The target is an ImmA/IrrE family metallo-endopeptidase from Lactobacillus, or possibly one domain of it. Its binding site combines the face of an N-terminal helix, a neighboring strand and the loop between them. The binder is a nanobody, numbered sequentially along its chain rather than by an antibody scheme. Every structure and outcome here is computed, and none is measured.

Target sequence: MHDVLSYVMNYAFDHEIGVIYDSTLPAYAPPVSFVKRRLVVMNGNFRESEQPFALAHEIGHVMLEHYRFHCNAPVVKYKQEKEADDYATDLLWKYAEDNNINYVDFLATYGVPDRMFIE

Starting nanobody: DVQLVESGGGSVQAGGSLRLSCAASGRTSGINAMAWFRQAPGKEREFVVAINVIFGITSYADSVKGRFTISVDNAKDTVYLQMNSLKPEDTAVYYCAAARVVTVREEEYDYWGLGTQVTVSS

Backbone model:
Amino acid sequence: MHDVLSYVMNYAFDHEIGVIYDSTLPAYAPPVSFVKRRLVVMNGNFRESEQPFALAHEIGHVMLEHYRFHCNAPVVKYKQEKEADDYATDLLWKYAEDNNINYVDFLATYGVPDRMFIE
Amino acid sequence: DVQLVESGGGSVQAGGSLRLSCAASGRTSGINAMAWFRQAPGKEREFVVAINVIFGITSYADSVKGRFTISVDNAKDTVYLQMNSLKPEDTAVYYCAAARVVTVREEEYDYWGLGTQVTVSS
């Protein structure tokens, strides 16, 4: 049985997105996407429960072509972050539906942030 | 530098099994992925399987899913490929590769072994 992180990693593979897990980063360092290179750098020191959503979120930046600009207005950055969160939620929800995972367990299990909770 | 040495290749009848090994030595820090690629005569090299050595996450080409299993022994810096239900189209030179990037794209792999021949007879 593949876990959800395996599903998200294979989604990246299928879309030719490279993933690096960097274990030298401090635990608080956020992941980053290099959209033009189709490369995502994840923090290898994140807890495993946080990895599926964090990776799906960064994949969202690549898939939605959230290129960096010289000037990133806060409104544009907020919109892009929301779009990446929505992308990640949709991607993980497809996994949950295919595996008969209920909504509450879905939110709790795959690193979905509190900001995405309906309740 | 990282050196990769494959072993376990050979000849088998269709439906048979082989187990390939890839031993890594040298400076392996920073390696995220170990992978197997294969090249049949007259064809381009193709991705077979990779493992993210940080979490043990595996990614398989569709043509080998359910038949091939990759595993790792971190204590020995060795990666294994268990190949079951082999078909004549699996005949190829199998290469072990390592990279800082977990990817299907072979150009991102920095280190390569010399390859081991697998031949599957009808």
């Amino acid at each position: 049985m593949h876990d959800v992180l395996s599903y998200v990693m294979n989604y990246a593979f299928d879309h030719e997105i490279g993933v690096i897990y960097d274990s030298t980063l401090p635990a608080y360092a956020p992941p980053v996407s290099f959209v033009k290179r189709r490369l995502v750098v994840m923090n290898g020191n994140f807890r495993e429960s946080e990895q599926p959503f964090a990776l799906a979120h960064e994949i969202g930046h690549v898939m939605l072509e959230h290129y960096r600009f010289h000037c990133n207005a806060p409104v544009v950055k907020y919109k892009q972050e929301k779009e990446a969160d929505d992308y990640a939620t949709d991607l993980l929800w497809k996994y949950a539906e295919d595996n008969n995972i209920n909504y509450v367990d879905f939110l709790a299990t795959y690193g979905v942030p509190d900001r995405m909770f309906i309740e | 530098d990282v050196q990769l040495v494959e072993s376990g290749g050979g000849s088998v009848q269709a439906g048979g099994s082989l187990r390939l090994s890839c031993a890594a030595s040298g400076r392996t820090s920073g390696i995220n992925a170990m992978a197997w690629f294969r090249q049949a005569p007259g064809k381009e090299r193709e991705f077979v399987v990779a493992i993210n050595v940080i979490f043990g996450i595996t990614s398989y080409a569709d043509s080998v899913k359910g038949r091939f299993t990759i595993s790792v022994d971190n204590a020995k810096d060795t990666v294994y490929l268990q190949m079951n239900s082999l078909k004549p189209e699996d005949t190829a030179v199998y290469y072990c590769a390592a990279a800082r990037v977990v990817t299907v794209r072979e150009e991102e792999y920095d280190y390569w072994g010399l390859g081991t021949q697998v031949t599957v007879s009808s």

At the outset, the binder's CDR2 lies along the target helix, with F55 against L5, I57 against L5, S6 and M9, and T58 and S59 hydrogen bonded to N10. In CDR3, V101 rests on the target's G18, I20 and L39, while V102 forms a backbone hydrogen bond with its V19. Several binder side chains gather around the target's F13.

The first candidate changes N to M at position 52, R to L at 100 and V to I at 101. Of the two, the starting design is predicted to be the better binder, and it remains the working design. Originally, the binder's N52 grazes the target's M9 and Y21, R100 grazes V19 and I20, and V101 sits against the strand. The candidate has no reliable modelled pose, so the loss cannot be traced to any one change.

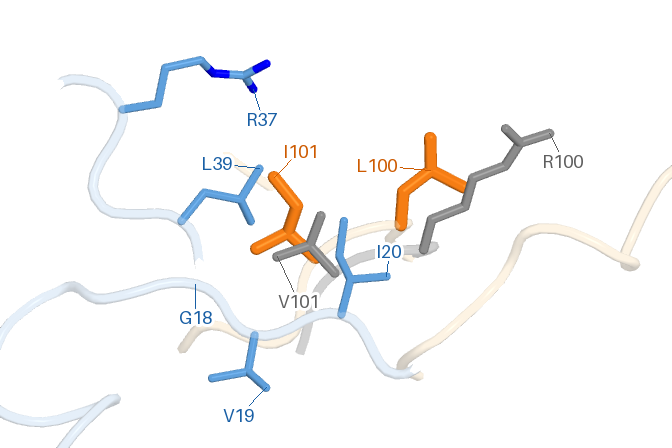
V to I at 101 and R to L at 100 near the target's G18, V19, I20 and L39, with old side chains gray, new ones orange and target residues blue. In every panel, a dashed line is a polar contact in that particular model; some don't hold up in repeat predictions, and the text doesn't count them.

The next candidate changes N to M at position 52, T to S at 103 and V to R at 104. Predicted binding is enhanced, and all three changes are carried forward. The binder's M52 settles against the target's M9 and Y21, a greasy surface that plausibly suits methionine better than a short amide. R104 keeps valine's contact with the target's F13 and adds a salt bridge to D14, while position 103 still only brushes F13. The binder's F47 and A50 leave F13, and its F55 reaches the target's H2. Both the packing and the charge pair may contribute.

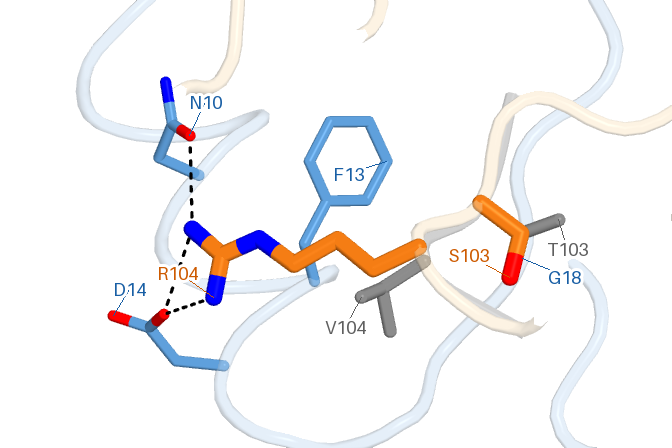
V to R at 104 and T to S at 103 beside the target's N10, F13 and D14.

With N to R at position 32, F to Y at 55 and R to N at 100, the binder is predicted to bind the target much less avidly. The working design stands. In it, N32 of CDR1 hydrogen bonds to the backbone of the target's Y21, and F55 lies against H2, L5, Y21 and Q51. A long arginine might fail to reproduce that close hydrogen bond, but the candidate cannot be placed with confidence and the cause stays open.

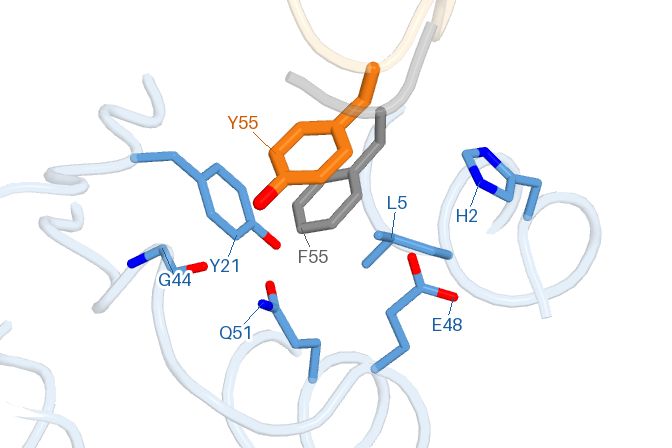
F to Y at 55 among the target's H2, L5, Y21 and Q51.

Changing I to L at position 54, V to A at 101 and R to Q at 104 is predicted to be strongly unfavorable, and the set is dropped. No dependable pose emerges. The binder's I54 had rested on the target's Y21. Alanine at 101 offers less surface to the target's I20 and L39, and neutral glutamine at 104 cannot form a salt bridge with D14. Either loss could matter.

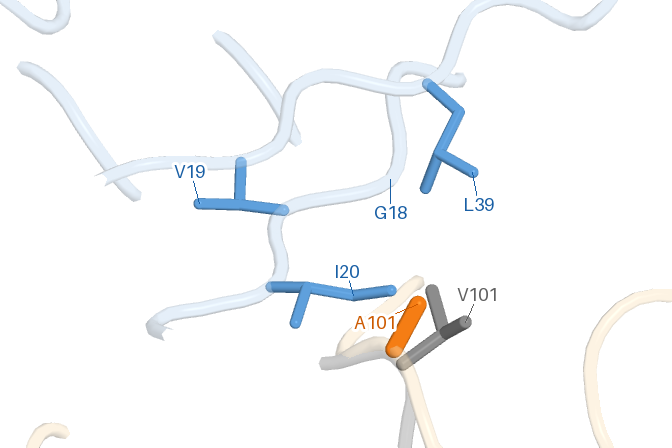
V to A at 101 facing the target's G18, V19, I20 and L39.

Another candidate pairs I to L at position 54 with V to I at 101. It is expected to bind better than the working design, and takes its place. The partners are unchanged: position 54 meets the target's Y21, and position 101 meets G18, I20 and L39. The gain presumably lies in fit, with isoleucine's extra carbon filling the space beside a glycine, or leucine's branching better matching the ring. Each change has already appeared in a weaker candidate, so a poor combination does not condemn all its members.

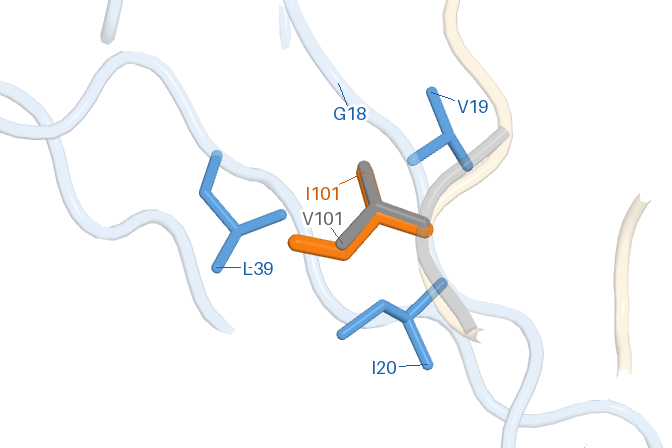
V to I at 101 against the target's G18, I20 and L39.

Following S to Y at position 59, I to V at 101 and R to P at 104, predicted binding is essentially unaltered, and the working design is kept. Proline still touches the target's F13 but gives up arginine's salt bridge to D14 and a hydrogen bond to N10. Tyrosine at 59 trades serine's hydrogen bond to N10 for packing across M9, N10 and F13, and the binder's F47 returns to F13. Valine at 101 keeps the same partners. Added packing on the helix may offset the lost polar contacts.

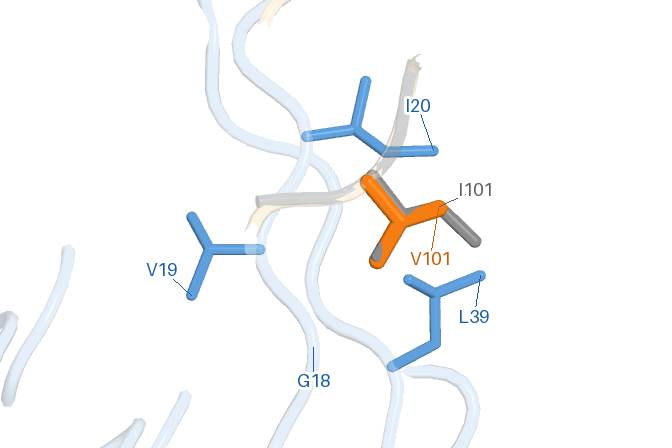
I to V at 101 beside the target's G18, V19, I20 and L39.

With R to I at position 100, I to V at 101 and R to P at 104, the binder is expected to bind less avidly, and the changes are set aside. Isoleucine at 100 rests on the target's I20 as arginine did, valine retains its neighbors, and proline again loses the links to N10 and D14. New contacts from the binder's A50 to the target's F13, and from F55 to H2, do not appear to compensate. The drop relative to the previous candidate could reflect the missing tyrosine at 59, the replaced arginine at 100, or both.

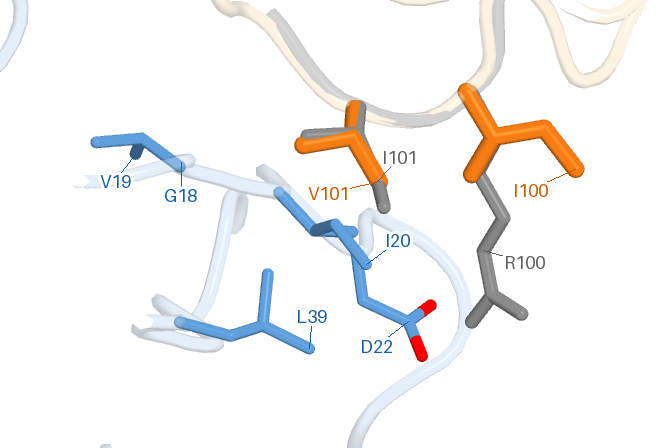
I to V at 101 and R to I at 100 along the target's G18, V19, I20 and D22.

Changing F to Y at position 55, A to S at 99 and E to L at 106 is computed to be favorable, and this becomes the working design. The ring at 55 stays on the target's H2 and L5 but exchanges Y21 and Q51 for E48. Positions 99 and 106 have no lasting contact with the target before or after. They might influence the shape of CDR3, but the contacts do not reveal the source of the gain.

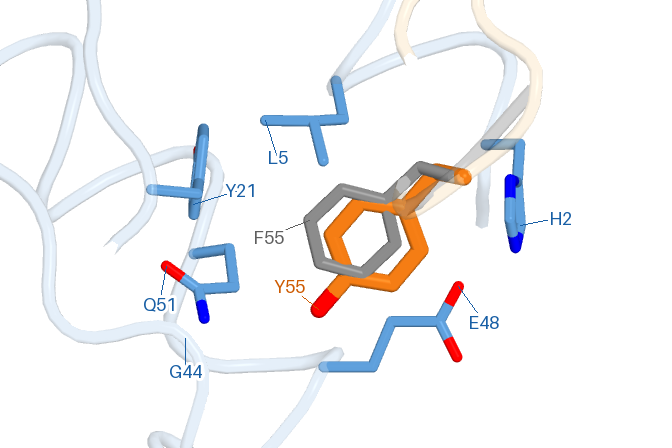
F to Y at 55 near the target's H2, L5, Y21 and E48.

A further candidate changes T to A at position 58, R to L at 100 and E to D at 108. The working design is the better predicted binder and is retained. Alanine preserves the backbone hydrogen bond to the target's N10, and leucine packs against I20, which arginine was only skimming. However, the shorter D108 loses glutamate's salt bridge to the target's R37. The binder's R104 also releases N10 and its V102 packs less on V19, although R105 finds the backbone of R37. The losses seem to outweigh the gains.

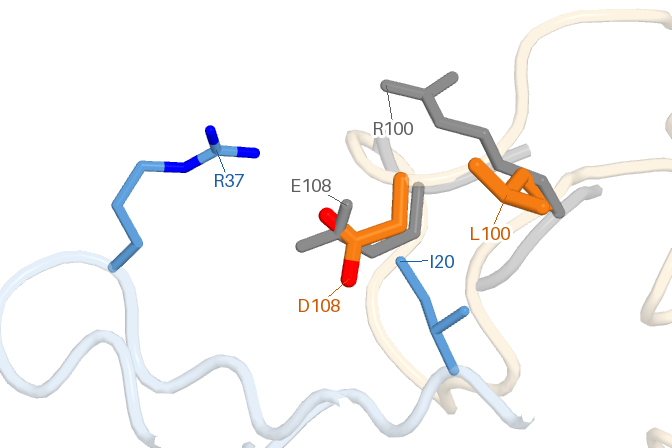
R to L at 100 and E to D at 108 with the target's I20 and R37.

Following Y to F at position 55 and E to D at 108, modelled binding is about the same, so neither is adopted here. The ring moves from the target's E48 back to Y21, and the salt bridge to R37 disappears again. Meanwhile, the binder's R105 gains a hydrogen bond to the backbone of the target's E16 and no longer sits close to the like charge of R37. The salt bridge thus appears dispensable, perhaps because these adjustments balance its loss.

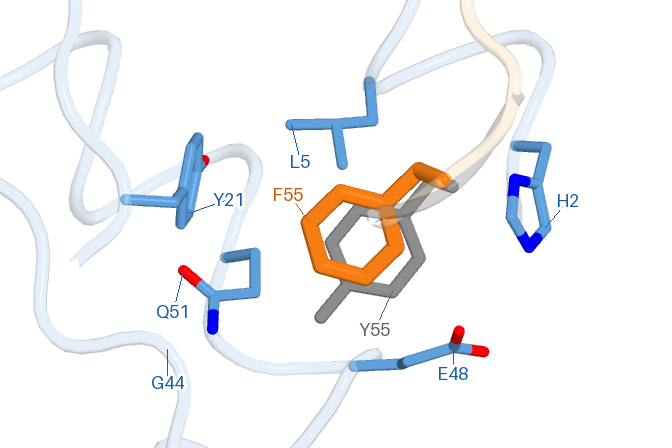
Y to F at 55 near the target's H2, L5, Y21 and E48.

With Y to F at position 55 and T to A at 58, the binder is predicted to bind less avidly, and the working design holds. Phenylalanine touches the target's H2, L5, Y21, E48 and Q51, but A58 loses the backbone hydrogen bond to N10, and the binder's R105 comes away from the target's E16. Both candidates carrying A58 fare worse, though one keeps that bond. Threonine may help support the local backbone, but its effect is not isolated.

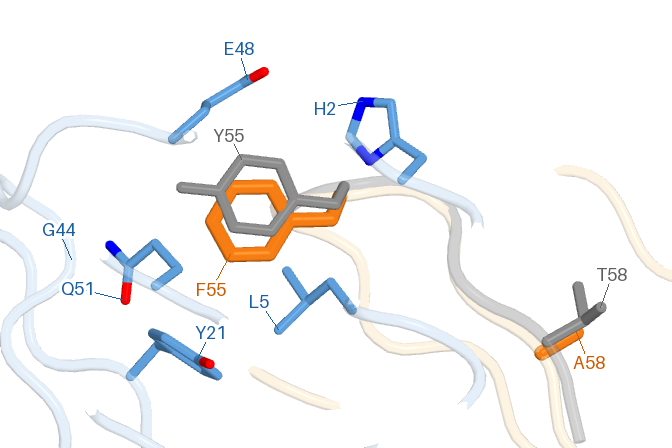
Y to F at 55 and T to A at 58, with the target's H2, L5, Y21, E48 and Q51.

Changing M to R at position 34, Y to F at 55 and E to D at 108 is predicted to be favorable, and all three enter the working design. The latter two were neutral as a pair, which points to R34 in this setting. Yet this CDR1 position makes no stable target contact with either side chain. F55 returns to the target's Y21, and D108 gives up R37 and merely grazes G18. The binder's R105 now hydrogen bonds to the backbone of the target's E16, R37 and R38. R34 may act indirectly, by helping to position CDR3.

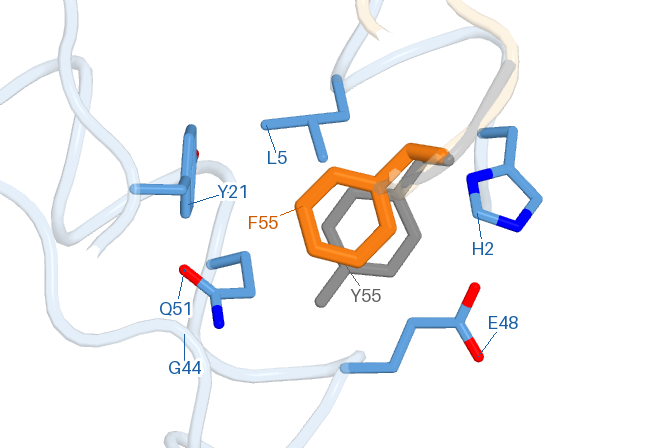
Y to F at 55 beside the target's H2, L5 and Y21.

The next candidate changes M to N at position 52, L to P at 54 and R to D at 104. The working design is by far the better predicted binder and stays. The candidate has no credible pose, but the chemistry suggests several liabilities. Asparagine withdraws nonpolar surface from the target's M9 and Y21, proline constrains CDR2 where leucine met Y21, and aspartate puts a negative charge where arginine paired with the target's D14.

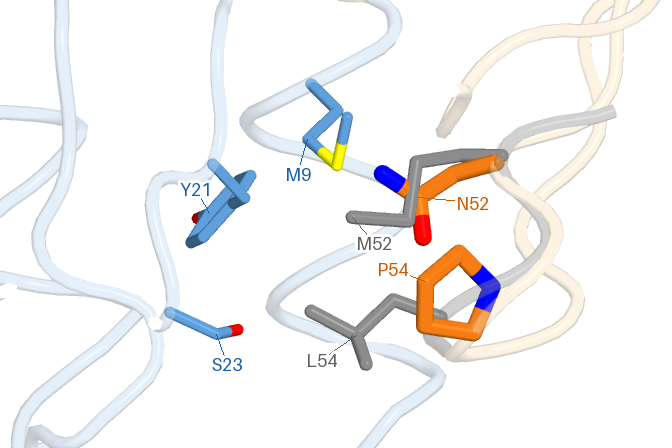
M to N at 52 and L to P at 54, laid onto the earlier design's pose, with the target's M9, Y21 and S23.

Following L to I at position 54, S to N at 103 and R to F at 105, predicted binding is sharply reduced, and the candidate is discarded. Isoleucine still meets the target's Y21, and asparagine makes fuller contact with F13 than serine did, while the binder's F55 shifts from H2 to Q51. Phenylalanine at 105 rests on the target's E16 but cannot donate arginine's hydrogen bonds to the backbone of E16, R37 and R38. Their loss is the likeliest explanation.

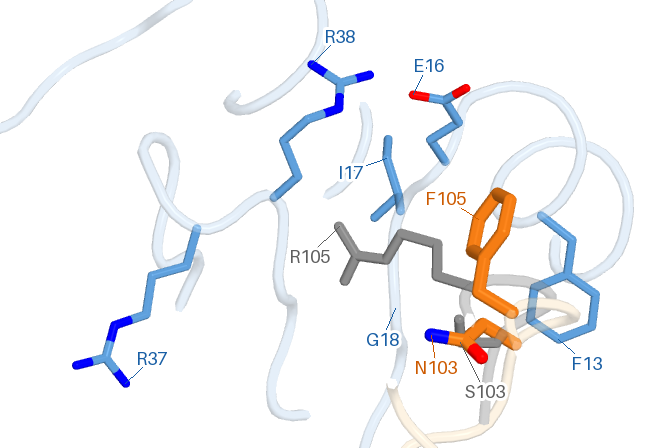
R to F at 105 and S to N at 103 near the target's F13, E16, R37 and R38.

Changing L to I at position 54, I to T at 57 and I to V at 101 is expected to be strongly unfavorable, and is not carried forward. I54 slips off the target's Y21 and only brushes S23. The smaller, more polar T57 keeps S6 and M9 but loses L5, and the binder's F55 leaves the target's H2. V101 retains its partners. Together, the changes appear to loosen CDR2's hold on the target's hydrophobic surface.

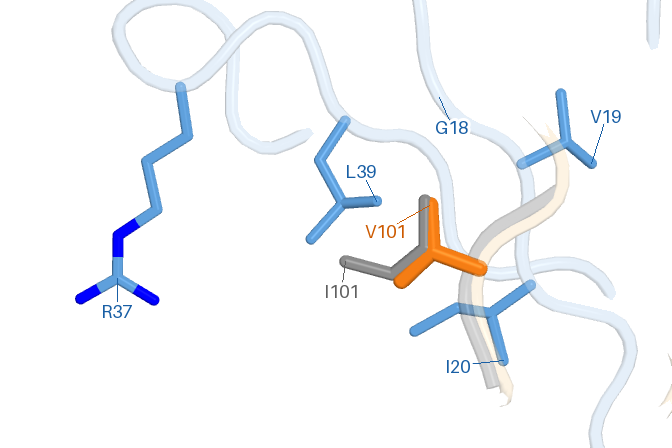
I to V at 101 facing the target's G18, I20 and L39.

The best design overall is the working design that acquired R34. It is predicted to bind far better than the start, with a confidently modelled interface, and differs from it by R34, M52, L54, S99, I101, S103, R104, L106 and D108.

Its sequence: DVQLVESGGGSVQAGGSLRLSCAASGRTSGINARAWFRQAPGKEREFVVAIMVLFGITSYADSVKGRFTISVDNAKDTVYLQMNSLKPEDTAVYYCAASRIVSRRLEDYDYWGLGTQVTVSS

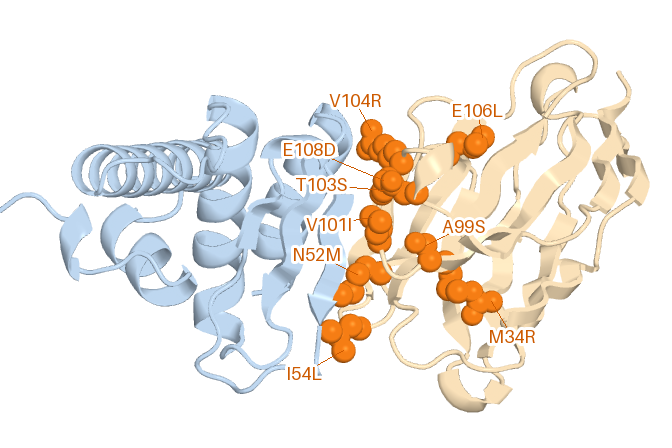
The whole final complex, with the target pale blue, the binder pale orange and side chains that differ from the start as orange spheres.

For this target, the predictions favor a hydrophobic CDR2, with M52, L54, an aromatic ring at 55 and I57 covering the target's L5, M9 and Y21. In CDR3, they favor I101 against the target's G18, I20 and L39, and V102 against M9 and F13, with its backbone paired to V19. Polar contacts surround this core: the binder's N32 reaches the backbone of Y21, T58 and S59 meet N10, R104 spans F13 and D14, and R105 engages the backbone of E16, R37 and R38. R34 appears to help indirectly.

The predictions argue against shrinking the hydrophobic side chains, placing an acid at 104 or removing the hydrogen bond donors at 105. Replacing T58 or R100 also accompanies weaker predicted binding every time, whereas position 108 tolerates a shorter acid. Because the changes come in groups, these preferences are firmer for combinations than for single residues.